The target is a NUDIX hydrolase from Bacteroidota.

Target sequence: MITTAGLLLIKDQKLLLAYSNNKKAYYLPGGKVDPGETTLEGLCREIKEELNLTLNPEWCTFYSHVQAMAYGEEPPRVMEQDCFLYPEVDGFEASAEIGDLKFFSTEEYAKEQIQVEGVKIIMDQLKRDGKMI

Starting minibinder: MIEEKFREFVKKNLDLYKTFNPDNIENFAKYIFYEFLRKYGYKSSEFEFLFEPNEEKEDEYYVYAKKDGKLYKLKYIDKEFLEFLEEIRKRR

Co-folded model of the target and the binder:
Amino acid sequence: MITTAGLLLIKDQKLLLAYSNNKKAYYLPGGKVDPGETTLEGLCREIKEELNLTLNPEWCTFYSHVQAMAYGEEPPRVMEQDCFLYPEVDGFEASAEIGDLKFFSTEEYAKEQIQVEGVKIIMDQLKRDGKMI
Amino acid sequence: MIEEKFREFVKKNLDLYKTFNPDNIENFAKYIFYEFLRKYGYKSSEFEFLFEPNEEKEDEYYVYAKKDGKLYKLKYIDKEFLEFLEEIRKRR
């Protein structure tokens, strides 16, 4: 099982996703948590790398723990992901292996050629809770 | 033994509670539980997480770990504890 953390940044009721050049799909910004880190610590580290954004951990609110099959892993493995809400902020930018940043509605994401199971799960939860469309 | 380890984990890791989400207390308790399991090297599949409302006291909850049919009471979440968590969050 792979332990990961993901950022939930919502603007105009749409969720920020990051395109991974390596996996050729839009994912939640974030990634694998290193040994000895909490998932919040891993989130802050990954977001600085991917978005050049220094999170204030005190502004993070835990939202949901998601389990899904990890896309593109060999061999196939289950992923667990702690997802944290963060207030709307500006000034972040794609960095490292991130090829694009885009805000998605659920309808827009459903049109993607590759739809990551973990993203679909979290989007359904956010939509049910009225936090996105 | 898992009950005592969980209590010590909570005491030593109060910073985790700064991310408290009052809109879904069960999910937050589950998050703390998974952090505990990872800290002590337990696999997430070893224990079942159980979260049960106290039917006689509004907004109070039992948290258990279940393994091999046995329940281990990890924490009772009462209103005083929830108020404490809200206070920690307000210091942000």

All structures and binding effects described here are predictions, and they may be mistaken.

## Step 1

What does L16F+E35D do to the binder?

It ranks far lower than the starting design, which remains the parent sequence. Binder L16 and E35 originally rest against target T38, and E35 hydrogen-bonds to target T39. Aspartate may be too short to reach, or phenylalanine too bulky, but the variant has no reliable pose to show which.

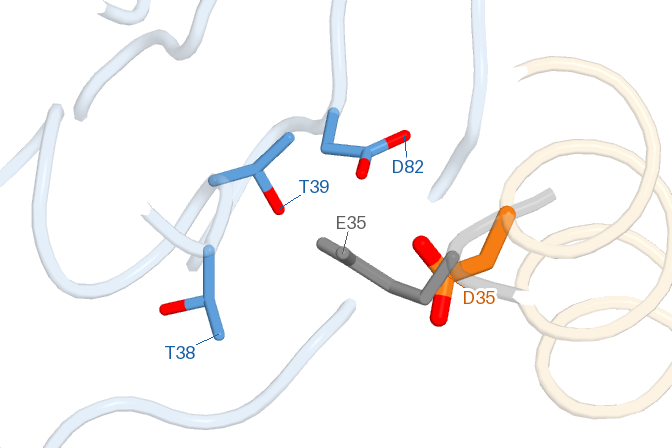
E35D near target T38, T39 and D82, with the old side chain gray, the new one orange and target residues blue. Dashes in these pictures mark polar contacts in a single prediction; the discussion ignores those that don't recur across predictions.

## Step 2

How does E35D fare as part of K18R+E35D+R89E?

This variant ranks lower and cannot be placed with confidence. In the parent sequence, K18 forms a salt bridge with target E58, and R89 hydrogen-bonds to target T61. K18R keeps its charge, so shortening E35 or reversing the charge at 89 seems the likelier cost.

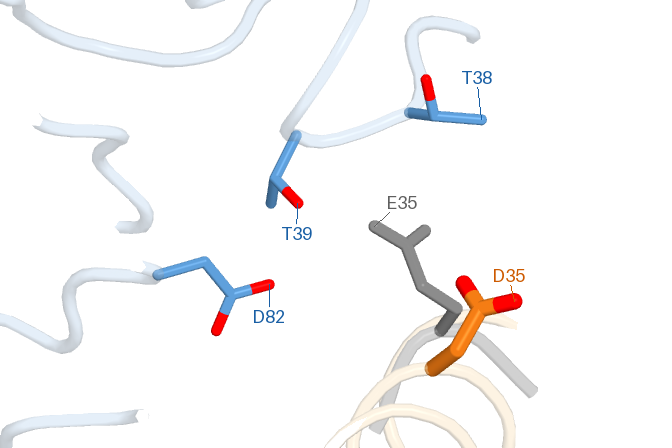
E35D beside target T38, T39 and D82.

## Step 3

What follows from Y31G+R92Y?

The rank is far lower, and the pose uncertain. Binder Y31, on the second helix, lies against target F62, D82 and F84, while the binder's terminal R92 meets target E58 and W59. Glycine removes the ring and may loosen the helix, though R92Y could share the blame.

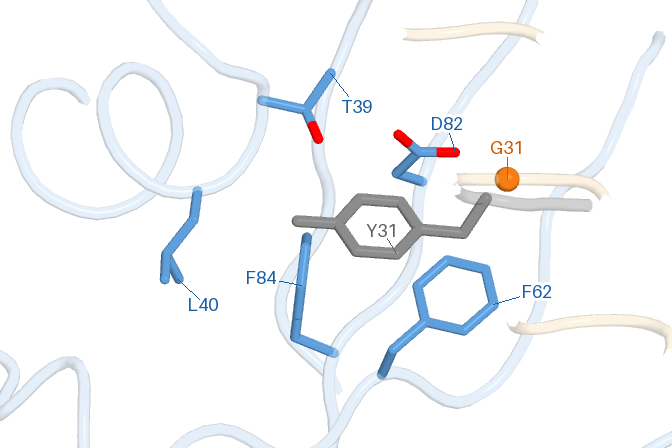
Y31G overlaid on the parent's pose, with target T39, L40, F62, D82 and F84.

## Step 4

Where does K30R+I32L+K43D rank?

It ranks higher and becomes the parent sequence. None of the old side chains has a steady target contact. Now R30 lies against target F62, as does binder N27, while D43 only grazes target M1 and L32 makes no lasting contact. Arginine's flat, charged end suits an aromatic ring, which may explain the gain, although R30 is not tested alone. The gain comes despite binder T19 and N21 losing hydrogen bonds to the backbone of target F62.

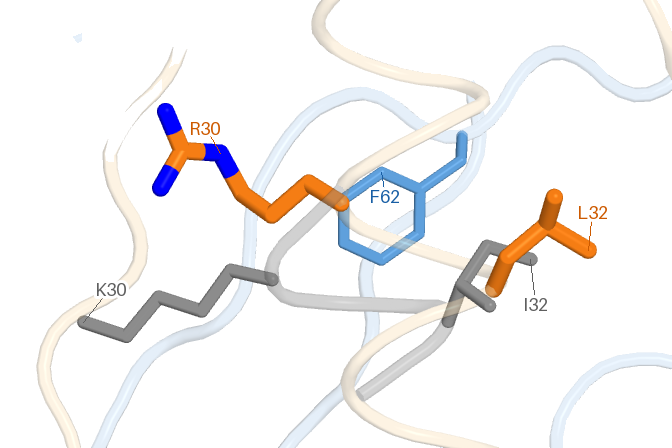
K30R and I32L, with target F62.

## Step 5

Can leucine stand in for tyrosine in Y31L+Y34L?

The pair ranks far lower, with no dependable pose. In the parent sequence, Y31 covers target F62 and F84, and Y34 leans on target H65. Leucine is hydrophobic but shorter and branched, so it probably fits these rings less well.

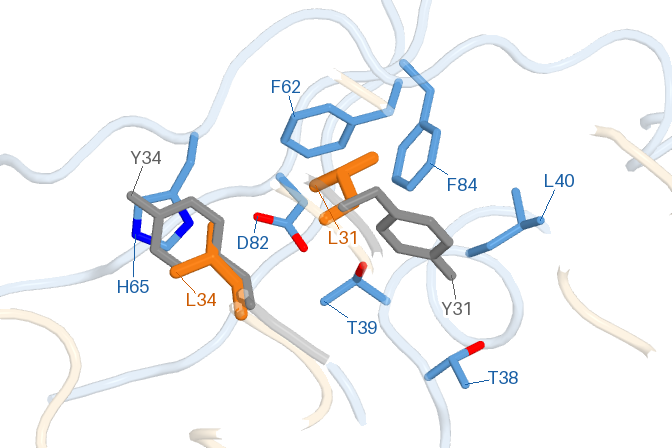
Y31L+Y34L overlaid on the parent's pose, near target F62, H65 and F84.

## Step 6

What comes of T19L+E35K+N54D?

It ranks far lower, and its placement is unresolved. Beforehand, binder T19 touches target L40, and the loop residue N54 has no steady partner. Lysine at 35 might seem attractive beside the acidic target D82, but it cannot accept hydrogen bonds as glutamate does, so the link to target T39 may be lost.

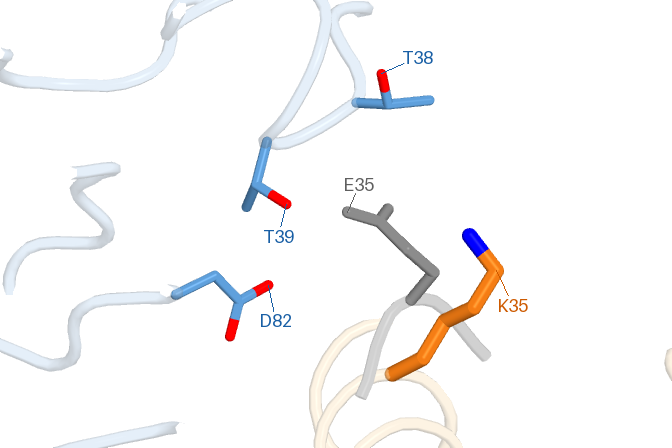
E35K beside target T38, T39 and D82.

## Step 7

What if E35L+R38L makes the second helix more hydrophobic?

The design ranks far lower and lacks a trustworthy pose. Binder R38 normally forms salt bridges with target E80 and D82, close to where E35 bonds to target T39. Leucine can supply neither interaction, which suggests that this patch needs polar partners.

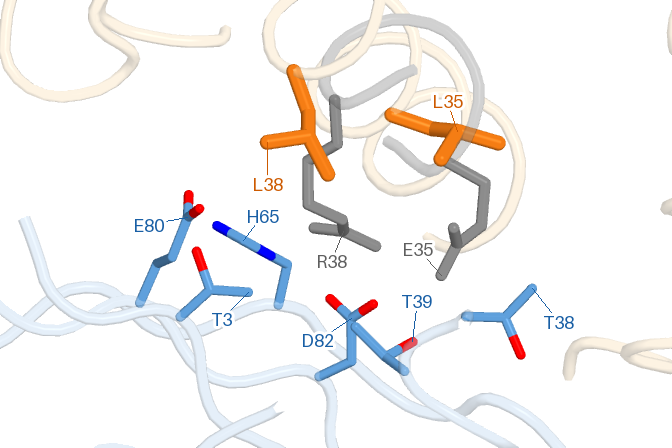
E35L+R38L among target T3, T38, T39, H65, E80 and D82.

## Step 8

How does R30K+E35S compare with the parent sequence?

It ranks lower. The binder shifts: K30 meets target H65 instead of F62, and the short S35 keeps no steady hold on target T38 or T39. Binder S44 also loses its hydrogen bond to target Q67. Binder T19 regains contact with target T61, F62 and F84, apparently without making up the difference.

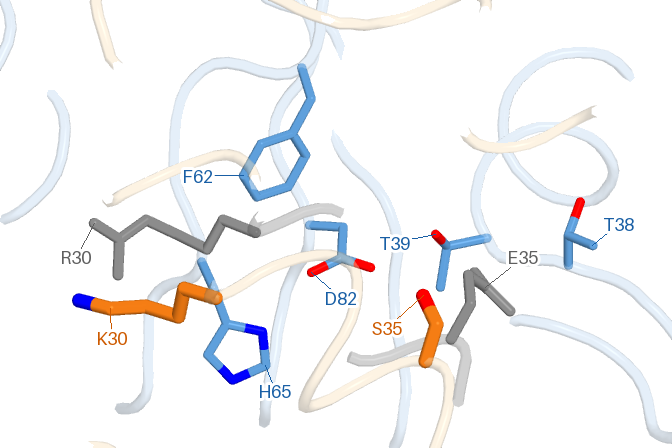
R30K+E35S with target T38, T39, F62, H65 and D82.

## Step 9

Do the polar side chains of Y31K+Y34T suit the tyrosine sites?

This version ranks far lower, and no clear pose emerges. As with the leucines, the likely cost is losing the binder's rings against target F62, F84 and H65. Lysine would also bring a charge onto a largely nonpolar surface.

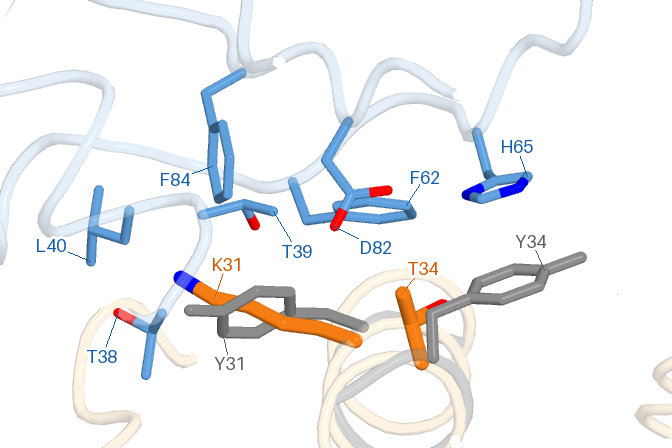
Y31K+Y34T overlaid on the parent's pose, near target F62, H65 and F84.

## Step 10

What is the effect of T19I+R30K+E35D?

The result is a lower rank. Binder I19 still touches target L40, and K30 still touches target F62, but D35 loses glutamate's contacts with target T38 and T39. That points to side-chain length at 35, since the charge is unchanged, though the other substitutions may contribute.

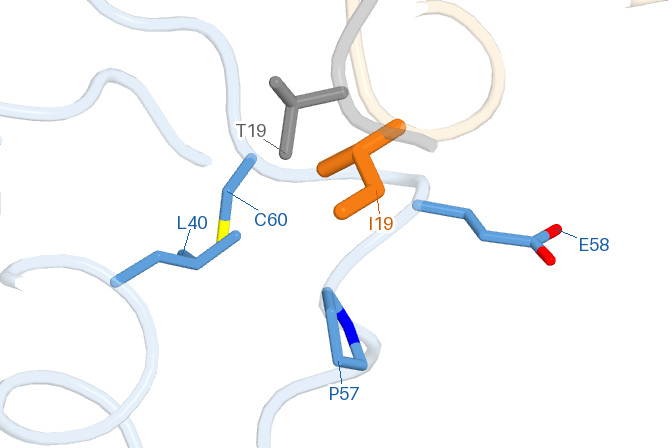
T19I beside target L40, P57, E58 and C60.

## Step 11

How does the binder respond to Y31R+R38S?

It ranks far lower and has no reliable placement. Serine cannot reproduce the salt bridges from R38 to target E80 and D82. Arginine at 31 might in principle pair with D82, but is probably a poor replacement for a ring against target F62 and F84.

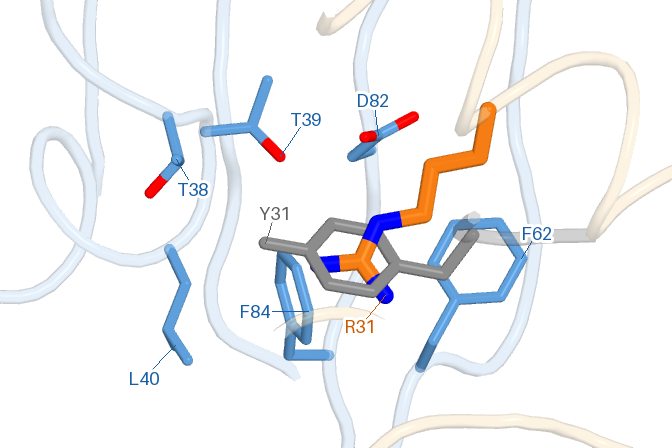
Y31R among target T38, T39, L40, F62, D82 and F84.

## Step 12

Where does T19F+N27I+R38Q land?

It lands far lower in rank, with its pose in doubt. In the parent sequence, N27 hydrogen-bonds to the backbone of target F62 and Y63, which isoleucine's side chain cannot do. Glutamine at 38 gives up the charge facing target E80 and D82, and F19 may crowd target L40. Any of these could matter.

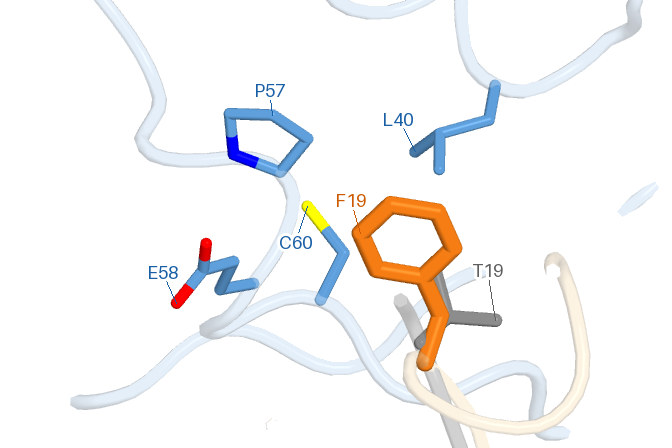
T19F beside target L40, P57, E58 and C60.

## Step 13

What happens with Y31R+S44N?

The variant ranks far lower and cannot be positioned reliably. Binder R38 is intact this time, which strengthens the suspicion that losing the Y31 ring is costly. However, the loop residue S44 hydrogen-bonds to target Q67 and E80, and the larger asparagine may disturb that fit.

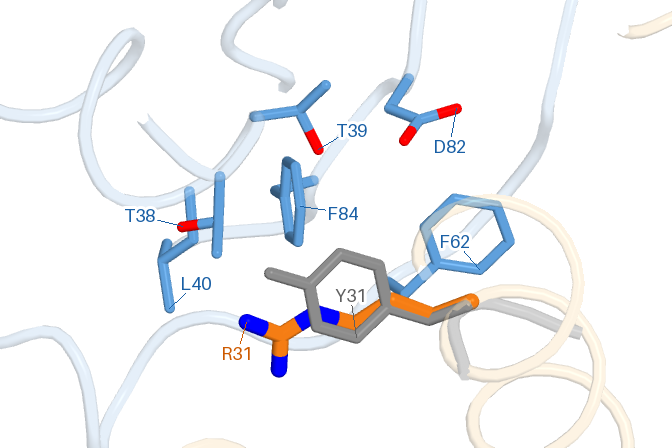
Y31R overlaid on the parent's pose, near target F62, D82 and F84.

## Step 14

What does P22F+D23L do in the loop between the binder's first two helices?

It ranks far higher and becomes the parent sequence. Where P22 and D23 have no steady contacts, F22 rests on target F62, and L23 on target T61 and Y63. Neighboring binder F20 also settles against target L40, C60 and F84. The added hydrophobic surface probably helps, and removing proline may free the loop to fit, but the shares of the two substitutions cannot be separated.

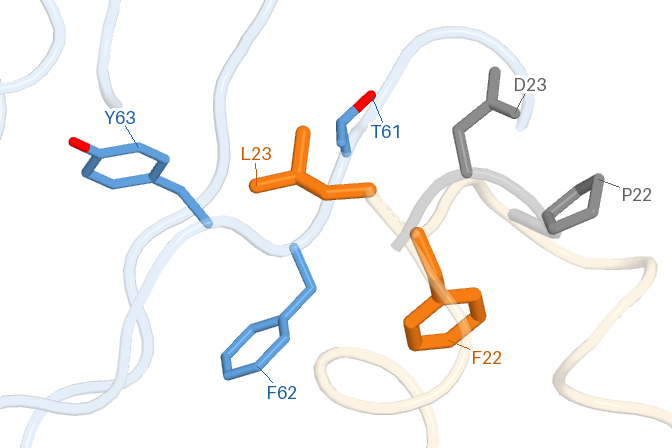
P22F+D23L near target T61, F62 and Y63, with the earlier binder overlaid on the variant's pose.

## Step 15

How does F22P+K39I fare?

Its rank is far lower, with no convincing pose. Restoring proline removes the ring that meets target F62 and may constrain the loop again. This fits a role for F22, although replacing binder K39, which has no steady target contact, could affect the second helix.

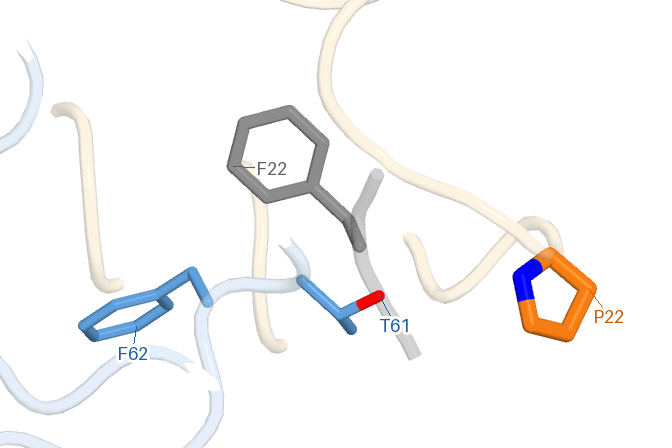
F22P overlaid on the parent's pose, with target T61 and F62.

## Step 16

What results from N21I+L23Y+Y31F?

The combination ranks far lower. Binder I21 keeps contact with target T61 and F62 but loses asparagine's hydrogen bonds to the backbone of target E58 and C60. In this parent sequence, Y31 hydrogen-bonds to target T39 and the L40 backbone, whereas F31, lacking the hydroxyl, retains only its contact with target F62.

Binder Y23 trades target T61 for K131 and a backbone bond to F62, while binder F20 leaves target C60 and F84. The lost hydrogen bonds and looser packing plausibly outweigh the additions.

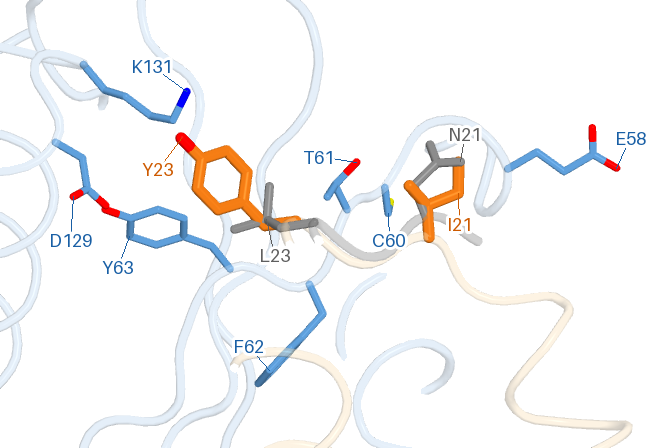
N21I and L23Y near target E58, C60, T61, F62, Y63 and K131.

## Step 17

Where does N21M+Y31R stand?

It stands far lower in rank, and its pose is unsettled. Methionine lacks the amide that suits N21 to the target backbone around E58 and C60. Arginine again removes the ring at 31, so both the loop and the second helix may lose their footing.

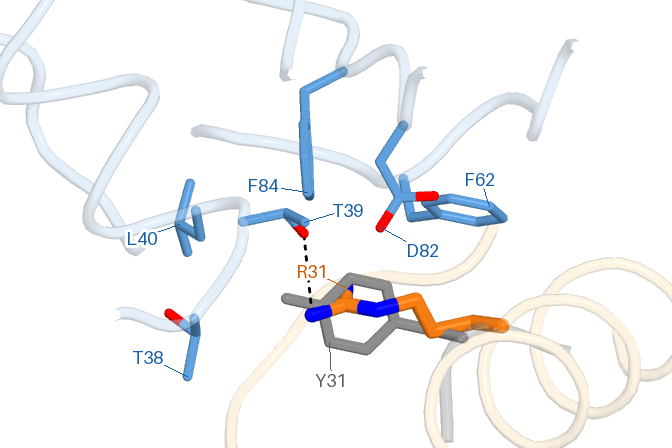
Y31R among target T38, T39, L40, F62, D82 and F84.

## Step 18

What do the adjacent substitutions T19N+F20D+N21Q bring?

Together they rank far lower. Binder D20 makes a backbone hydrogen bond to target T61 but gives up phenylalanine's packing against target L40, C60 and F84. The longer Q21 bonds to the backbone of target P57 instead of E58 and C60, and N19 loses what little contact T19 has. Binder N27 and Y31 also lose hydrogen bonds, suggesting that the disturbance spreads beyond the loop.

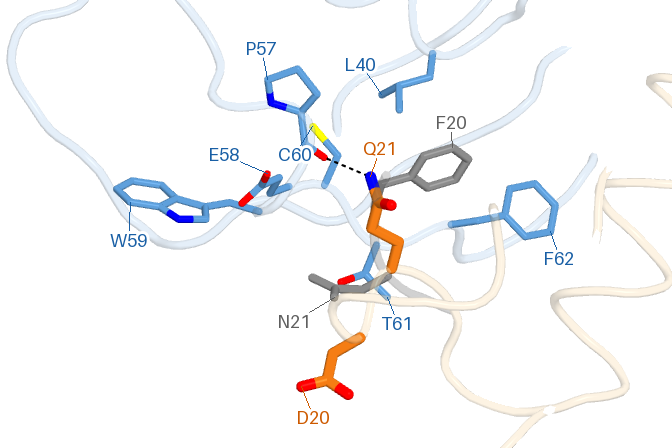
F20D and N21Q near target L40, P57, E58, C60, T61 and F62.

## What the predictions favor

The best design comes from step 14. It carries P22F+D23L+K30R+I32L+K43D and ranks far higher than the start, with a confidently predicted interface.

Final sequence: MIEEKFREFVKKNLDLYKTFNFLNIENFARYLFYEFLRKYGYDSSEFEFLFEPNEEKEDEYYVYAKKDGKLYKLKYIDKEFLEFLEEIRKRR

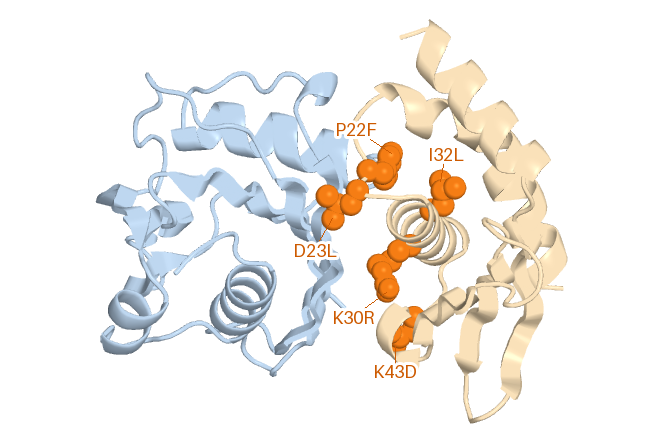
The final complex, with the target pale blue, the binder pale orange and side chains that differ from the start as orange spheres.

Because substitutions always come in groups, the preferences at single positions are inferences. The predictions favor hydrophobic cover on and around target F62. The binder's loop supplies it through F20 against target L40, C60 and F84, F22 against F62, and L23 against T61 and Y63. On the second helix, R30 and Y31 also meet target F62, and Y34 meets target H65.

Around that core, they favor polar side chains of suitable length. Binder N21 and N27 bond to the target backbone, Y31 and E35 reach target T39, and a positive R38 pairs with target E80 and D82. Binder S44 and R92 add hydrogen bonds to target E80 and E58, respectively.

The changes to avoid, on these predictions, are removing the rings at binder positions 20, 22, 31 or 34, replacing the asparagines at 21 or 27, shortening E35 or changing its charge, and neutralizing R38.